# Minibinder design against a Deinococcus GNAT family N-acetyltransferase

This site on a Deinococcus GNAT family N-acetyltransferase poses a mixed chemical problem. Aromatic rings, exposed backbone groups and charged side chains lie close together, so a binder has to cover nonpolar surface while finding partners for the polar groups it buries. Nothing here is measured: structures and effects on binding are all computed.

Target sequence: MNALELMRVQARTLYEVDEQQRLRRVPDLTAPQTEWEQAPRFFLGRTPAGNIWHIRHDMPSDLMNKLDALGRTEPPLQAGSEPGLAEQVRALLGGGEEWRGPAYLLPAQAGRGQTGTGQTGTGQAVAITPKTAHLLLPNFPGTAERARKGHNGPFTAVIKHGQAVAVCSSVRQSGAAAEAGVFTLEGWRGQGYGPQVTALWANLVRAQGRLPLYSTSRENTASQAVAHRLNGQWFGEDWSIK

Starting binder, 72 residues: SERKERYLAKYRARIRTLQRQIAEVRPRAPGNGEAQAELDALEREYARAASLHDKVFQGDANHSRFSLDDLD

This is the structural model for those sequences.
Amino acid sequence: MNALELMRVQARTLYEVDEQQRLRRVPDLTAPQTEWEQAPRFFLGRTPAGNIWHIRHDMPSDLMNKLDALGRTEPPLQAGSEPGLAEQVRALLGGGEEWRGPAYLLPAQAGRGQTGTGQTGTGQAVAITPKTAHLLLPNFPGTAERARKGHNGPFTAVIKHGQAVAVCSSVRQSGAAAEAGVFTLEGWRGQGYGPQVTALWANLVRAQGRLPLYSTSRENTASQAVAHRLNGQWFGEDWSIK
Amino acid sequence: SERKERYLAKYRARIRTLQRQIAEVRPRAPGNGEAQAELDALEREYARAASLHDKVFQGDANHSRFSLDDLD
């Protein structure tokens, strides 16, 4: 699957779209469907192989036409730069909260016990089931509720002293892919637990027949390091403005 | 940030309160439709507070596109 195809899959995993390819809501697995948040007004996924963009459904038609025209002019991704269209989109929309960051596809990961391979592997990570969901307490009560119900897995964690100290779960999902949400408790960082829970999560997502996607903000260098540790296939950069 | 810590404190306090209320009501729910309805409502509130806690706690870690401005 080439970078542009991956970016199409990611956009449809991050956002609910309508039949006209306009954005509706954020399909948030951590919330009931009736509580899904509104999508950004404009999304741009850039790759070296080309770009995609989506406009929220409720924009006036003349504004949509201008935003579509800008989307067509954006060059393929150049490293380290914000989108060329960003200034004009800000002007057309009157500013707004922006998000920008790299996107990765995680390959299959080495299983438990592969210490001499140079790969991170799944290490101490374990799958969380409804029977073991209590281990996510007290640190991750929302994830514990999701795991207890057994919906929208997989859930993975590193357990220390009877409690999860790192967790990974699917936070967005489509038929083709799942997007990771990863967190390690501050006092437990720097020990490879983030990569371990994410590695096991990625293998379990692939066992579902889905692609494990890992996108993060440009400012979050620790999260980007997890993708690198897992030999993530960088395929592009997302930009959005609410 | 200070704003993040305020929201976390709010949701942690709400979770503790809901846990106490659930523990008080749950033993009365068998055979009691009013207590069962109260328990169901408390459990829905707990699930919501727990979800919001995790969103704020994990907020800008990675993959999150959640903004504190989305909260009341």

The binder meets the target mainly through its second helix and the loop that follows. Each design is built on, and compared with, the best so far, called the incumbent. Changes always refer to the binder.

Design 1. A61T and N62L alter the loop, where Ala61 rests on target Phe183 and Asn62 hydrogen-bonds to the backbone of target Val182. With both in place, predicted binding stays about level, and neither is kept. Thr61 only grazes the target's Trp99, while Leu62 lies against its Ala180, Tyr214 and Thr216. Nonpolar contact may offset the lost hydrogen bond.

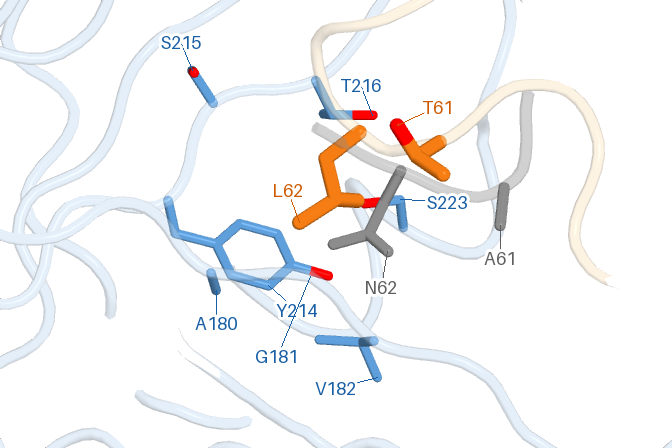
N62L and A61T near target Val182, Tyr214 and Thr216, with old side chains gray, new ones orange and target residues blue. Each close-up shows one of several predicted models, with close polar atoms joined by dashes; the discussion ignores those that don't recur across predictions.

Design 2. R48E and H53N alter the second helix, where Arg48 forms a salt bridge with target Glu35 and His53 leans on target Pro141. The computed verdict is strongly destabilizing for binding, and the incumbent stays. Glu48 puts a negative charge beside Glu35, Asn53 hardly reaches Pro141, and binder Ala50 loses its backbone hydrogen bond to target Gly142. Repulsion and poorer packing could both contribute.

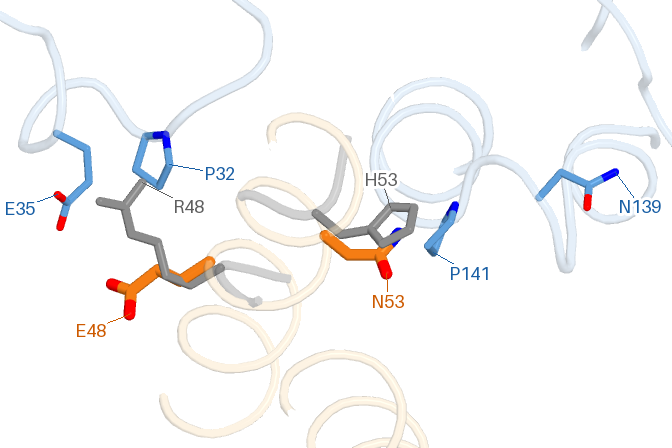
R48E and H53N with target Glu35 and Pro141.

Design 3. Q58M replaces a helix glutamine lying on target Phe183, and N62Y replaces the asparagine bonded to target Val182. After these changes, predicted affinity is higher, and this design becomes the incumbent. Met58 touches both Phe140 and Phe183 of the target, Tyr62 reaches its Thr30 and Val171, and binder Ala61 gains a backbone hydrogen bond to Val182. Flexible, nonpolar methionine plausibly suits the aromatic pair, though the credit cannot be divided.

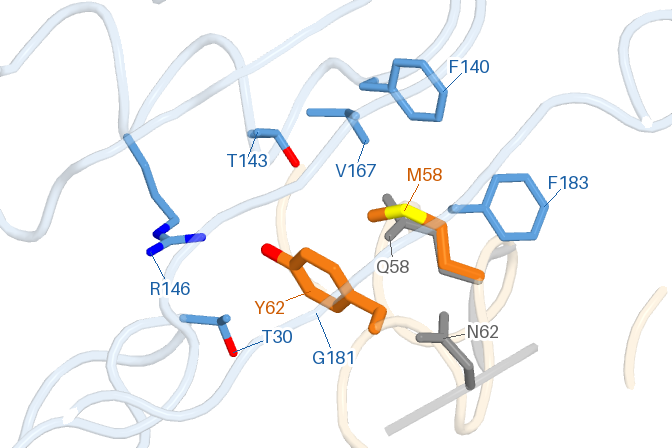
N62Y and Q58M near target Thr30, Phe140 and Phe183, with the old binder laid onto the new pose.

Design 4. D54I removes a helix aspartate that sits against target Phe140 and Pro141 and hydrogen-bonds to the backbone of Gly142 and Thr143 and to the Thr143 side chain. R65W removes a loop arginine touching the target's Leu14, Trp99, Ser215 and Asp238. With these in place, predicted binding falls sharply, and both are discarded. No reliable pose emerges. Isoleucine cannot make the aspartate's hydrogen bonds, nor tryptophan a salt bridge to Asp238, so either could be responsible.

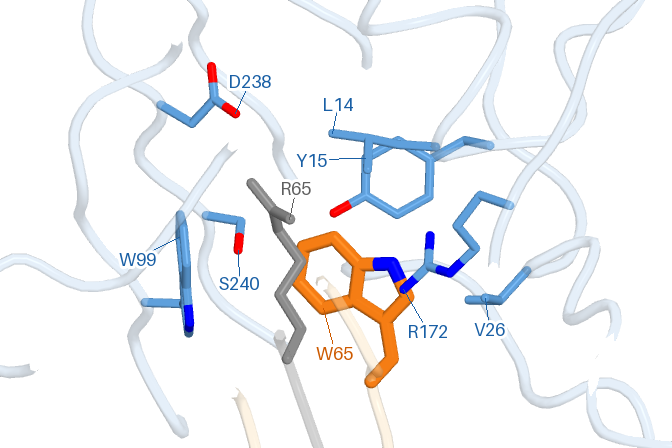
R65W near target Leu14, Trp99 and Asp238, with the variant laid onto the earlier design's pose.

Design 5. A50E replaces the alanine set against target Pro141 and Gly142, and D54S shortens the aspartate one turn along. The pair is predicted to be strongly destabilizing for binding and is dropped. The binder's placement is uncertain. Serine may be too short and lacks the aspartate's charge, while glutamate may crowd a close backbone approach.

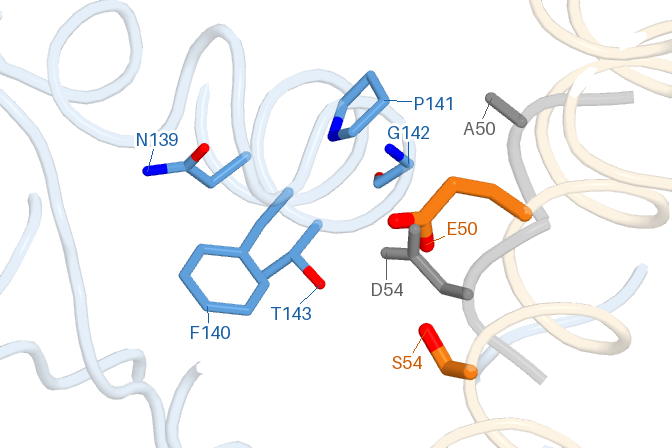
D54S and A50E beside target Pro141, Gly142 and Thr143.

Design 6. F57N removes a helix ring nestled among target Phe140, Phe183 and Leu185, and D60K removes a loop hydrogen bond to target Asn220. Modelled affinity afterwards is lower, so the incumbent stands. Asn57 merely brushes the target's Asn139 and Phe183, and Lys60 finds no lasting partner. A small polar side chain probably covers this hydrophobic patch poorly, although the lost bond may also count.

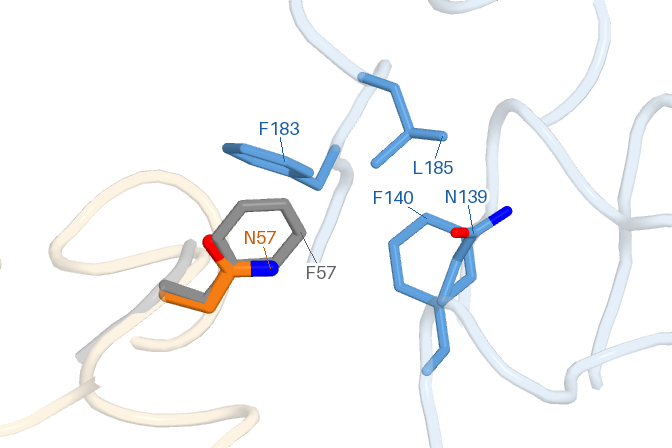
F57N with target Phe140, Phe183 and Leu185.

Design 7. F57Y adds a hydroxyl to that ring. D70W replaces a tail aspartate that pairs with target Lys242 but lies near Glu37 and Glu97. With both in place, predicted binding holds roughly steady, and neither is adopted. Tyr57 keeps the ring's three partners, which likely explains its tolerance. Trp70 rests on Glu37, perhaps trading a lost salt bridge for less repulsion.

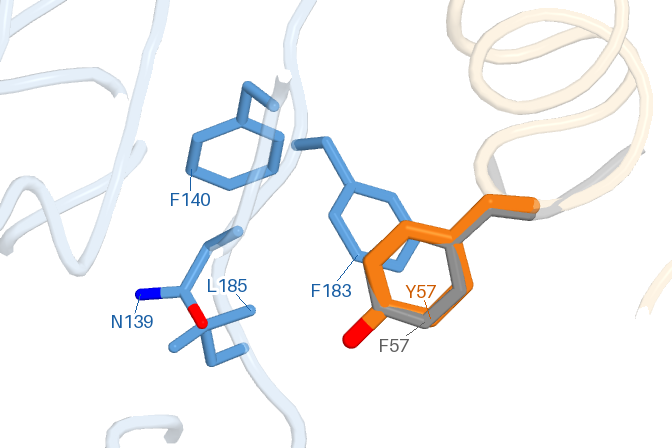
F57Y among target Phe140, Phe183 and Leu185.

Design 8. D54E and D70E each lengthen an aspartate by one carbon, the first bonded to target Gly142 and Thr143, the second to target Lys242. The modelled verdict is a large loss of binding, and the incumbent remains. Glu54 still bonds to Thr143 and gains a salt bridge with target Arg146, but its bonds to the backbone vanish and the binder shifts. Glu70 loses Lys242. Keeping the charge appears insufficient when the reach is different.

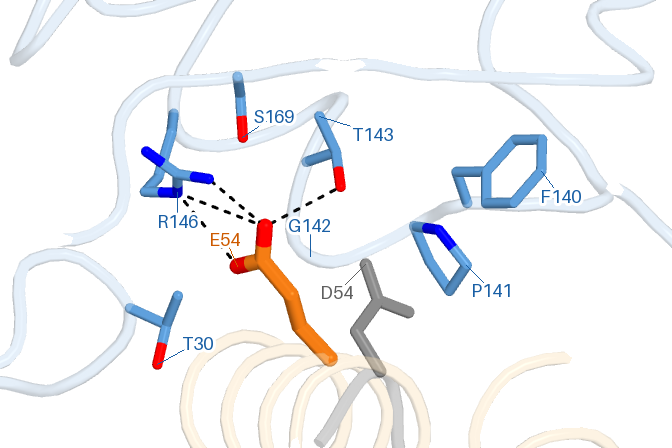
D54E with target Gly142, Thr143 and Arg146.

Design 9. D54E, again at the Gly142 and Thr143 contact, is paired with M58Y, which replaces the methionine on target Phe140 and Phe183. Expected affinity is much lower, and neither change survives. Glu54 again turns to Arg146, while Tyr58 hydrogen-bonds to target Thr143 and Ser169. The pose moves, pulling binder Ala50 off Pro141 and Gly142. A similar shift in both Glu54 designs casts suspicion on the longer acid.

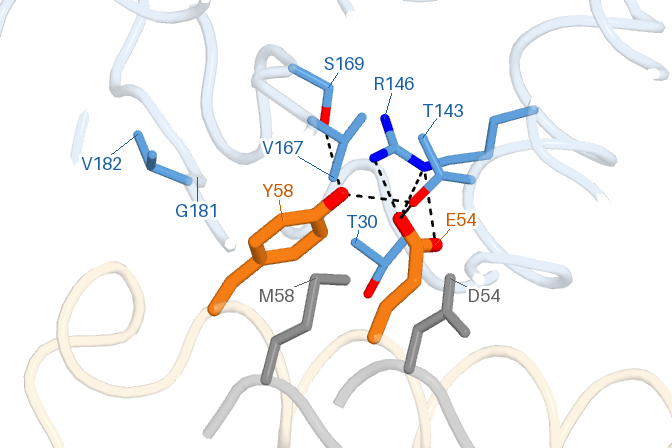
D54E and M58Y near target Thr143, Arg146 and Ser169.

Design 10. D54I and F57V put branched nonpolar residues in place of the aspartate at target Thr143 and the ring at target Phe140 and Phe183. With them, predicted binding drops steeply, and the incumbent is retained. There is no dependable pose to inspect. Losing hydrogen bonds and hydrophobic bulk on adjacent turns is a plausible cause.

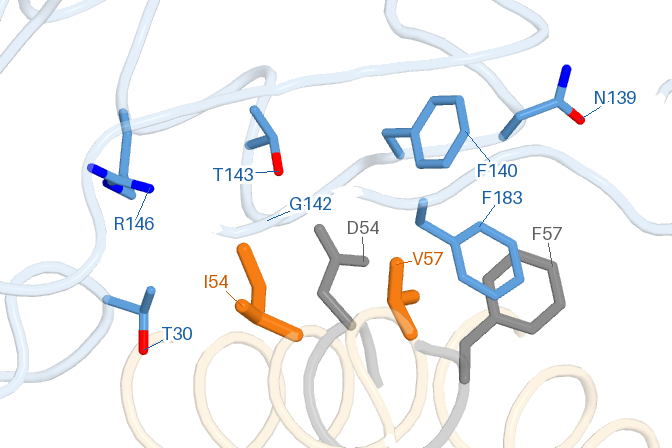
D54I and F57V with target Phe140, Thr143 and Phe183.

Design 11. Y46L and R48F replace the helix residues touching target Glu145 and Glu35, respectively. The prediction is destabilizing for binding, so both are set aside. Leu46 makes no stable contact, and Phe48 lies against target Pro32 and Glu35. This new packing apparently does not repay the loss of the tyrosine contact and the salt bridge together.

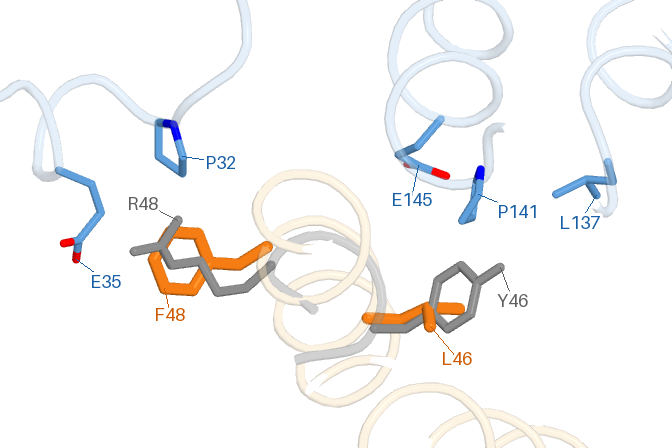
R48F and Y46L near target Pro32, Glu35 and Glu145.

Design 12. S51Q replaces a helix serine bonded to the backbone of target Thr30, and D54Q replaces the aspartate at target Gly142 and Thr143. After these changes, computed affinity is far lower, and neither is carried forward. The pose is unresolved. Glutamine is longer than aspartate and uncharged, so it probably cannot reproduce those hydrogen bonds, though Gln51 may share the blame.

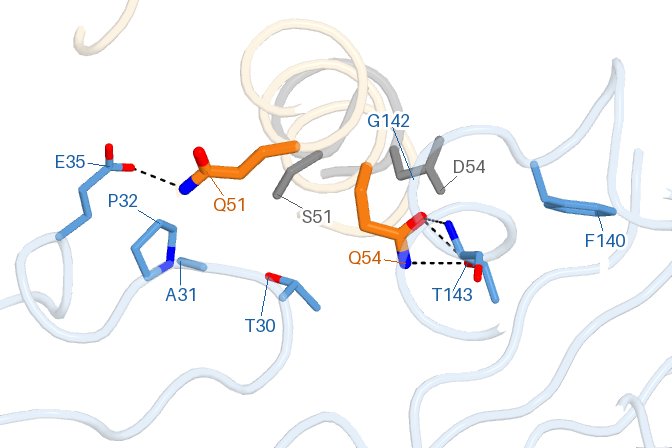
D54Q and S51Q near target Thr30, Gly142 and Thr143.

Design 13. R48D and S51L remove the salt bridge to target Glu35 and the hydrogen bond to target Thr30. With both in place, predicted binding is about unchanged, and the incumbent stays. Asp48 has no persistent contact, while Leu51 settles against target Gly142 and Arg146. The shorter acid may escape the repulsion seen with Glu48, and leucine's packing may compensate for the lost bonds.

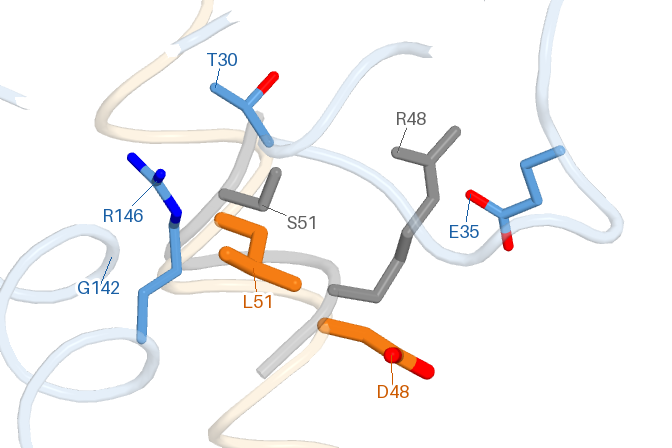
S51L and R48D with target Thr30, Glu35, Gly142 and Arg146.

Design 14. G59L replaces a loop glycine with no regular target contact, and Y62N restores asparagine where tyrosine touches target Thr30 and Val171. The computed verdict is stabilizing for binding, making this the incumbent. Asn62 hydrogen-bonds to the target backbone at Ala180, Val182 and Ser215, and binder Asp60 gains a salt bridge with target Arg189. Leu59 has no steady partner, so contacts do not explain its role. It may restrict the loop to a shape that suits Asn62.

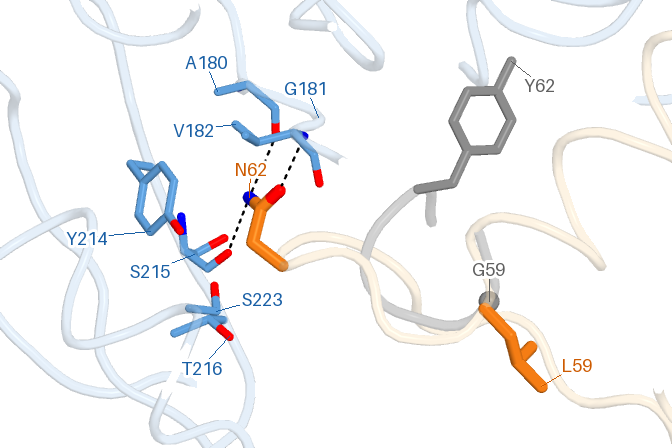
Y62N and G59L near target Ala180, Val182 and Ser215, with the old binder laid onto the new pose.

Design 15. E38L alters a helix position with no sustained target contact, and F57L replaces the ring touching target Asn139, Phe140, Phe183 and Leu185. Predicted affinity is about the same, and neither is kept. Leu38 also makes no lasting contact. Leu57 retains both phenylalanines, suggesting that hydrophobic bulk matters more here than aromaticity.

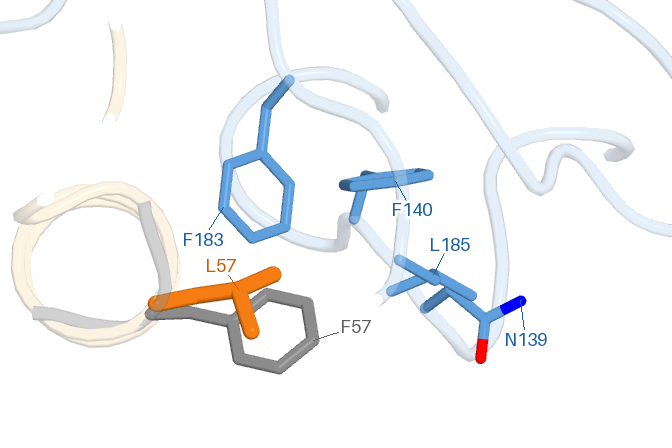
F57L with target Phe140, Phe183 and Leu185.

The best overall is design 14, predicted to bind far better than the start, with a confidently modelled interface. Because position 62 returns to asparagine, its only net changes are Q58M and G59L.

Final binder: SERKERYLAKYRARIRTLQRQIAEVRPRAPGNGEAQAELDALEREYARAASLHDKVFMLDANHSRFSLDDLD

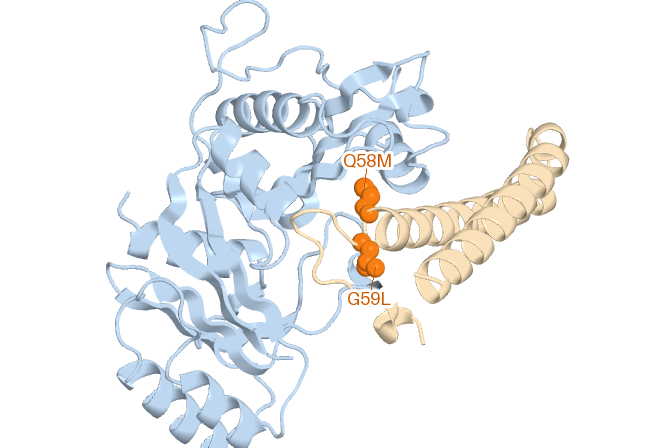
The final complex, with the target pale blue, the binder pale orange and side chains that differ from the start as orange spheres.

The predictions favor aspartate at binder position 54, where a short carboxylate meets target Gly142 and Thr143. Every design replacing it fares far worse, although each carries a second change. Nearby, they favor keeping the small Ala50 and His53 against target Pro141, and Tyr46 against Glu145.

For the target's Phe140 and Phe183, the predictions favor phenylalanine, tyrosine or leucine at 57 and methionine at 58. In the loop, they favor Leu59 together with Asn62, which bonds to exposed target backbone, while Asp60 and Arg65 supply charges complementary to target Arg189 and to Glu179 and Asp238. Positions 51 and 70 appear more forgiving. The predictions argue against changing the length or charge of residue 54, shrinking 57 to asparagine or valine, and placing glutamate at 48 beside target Glu35.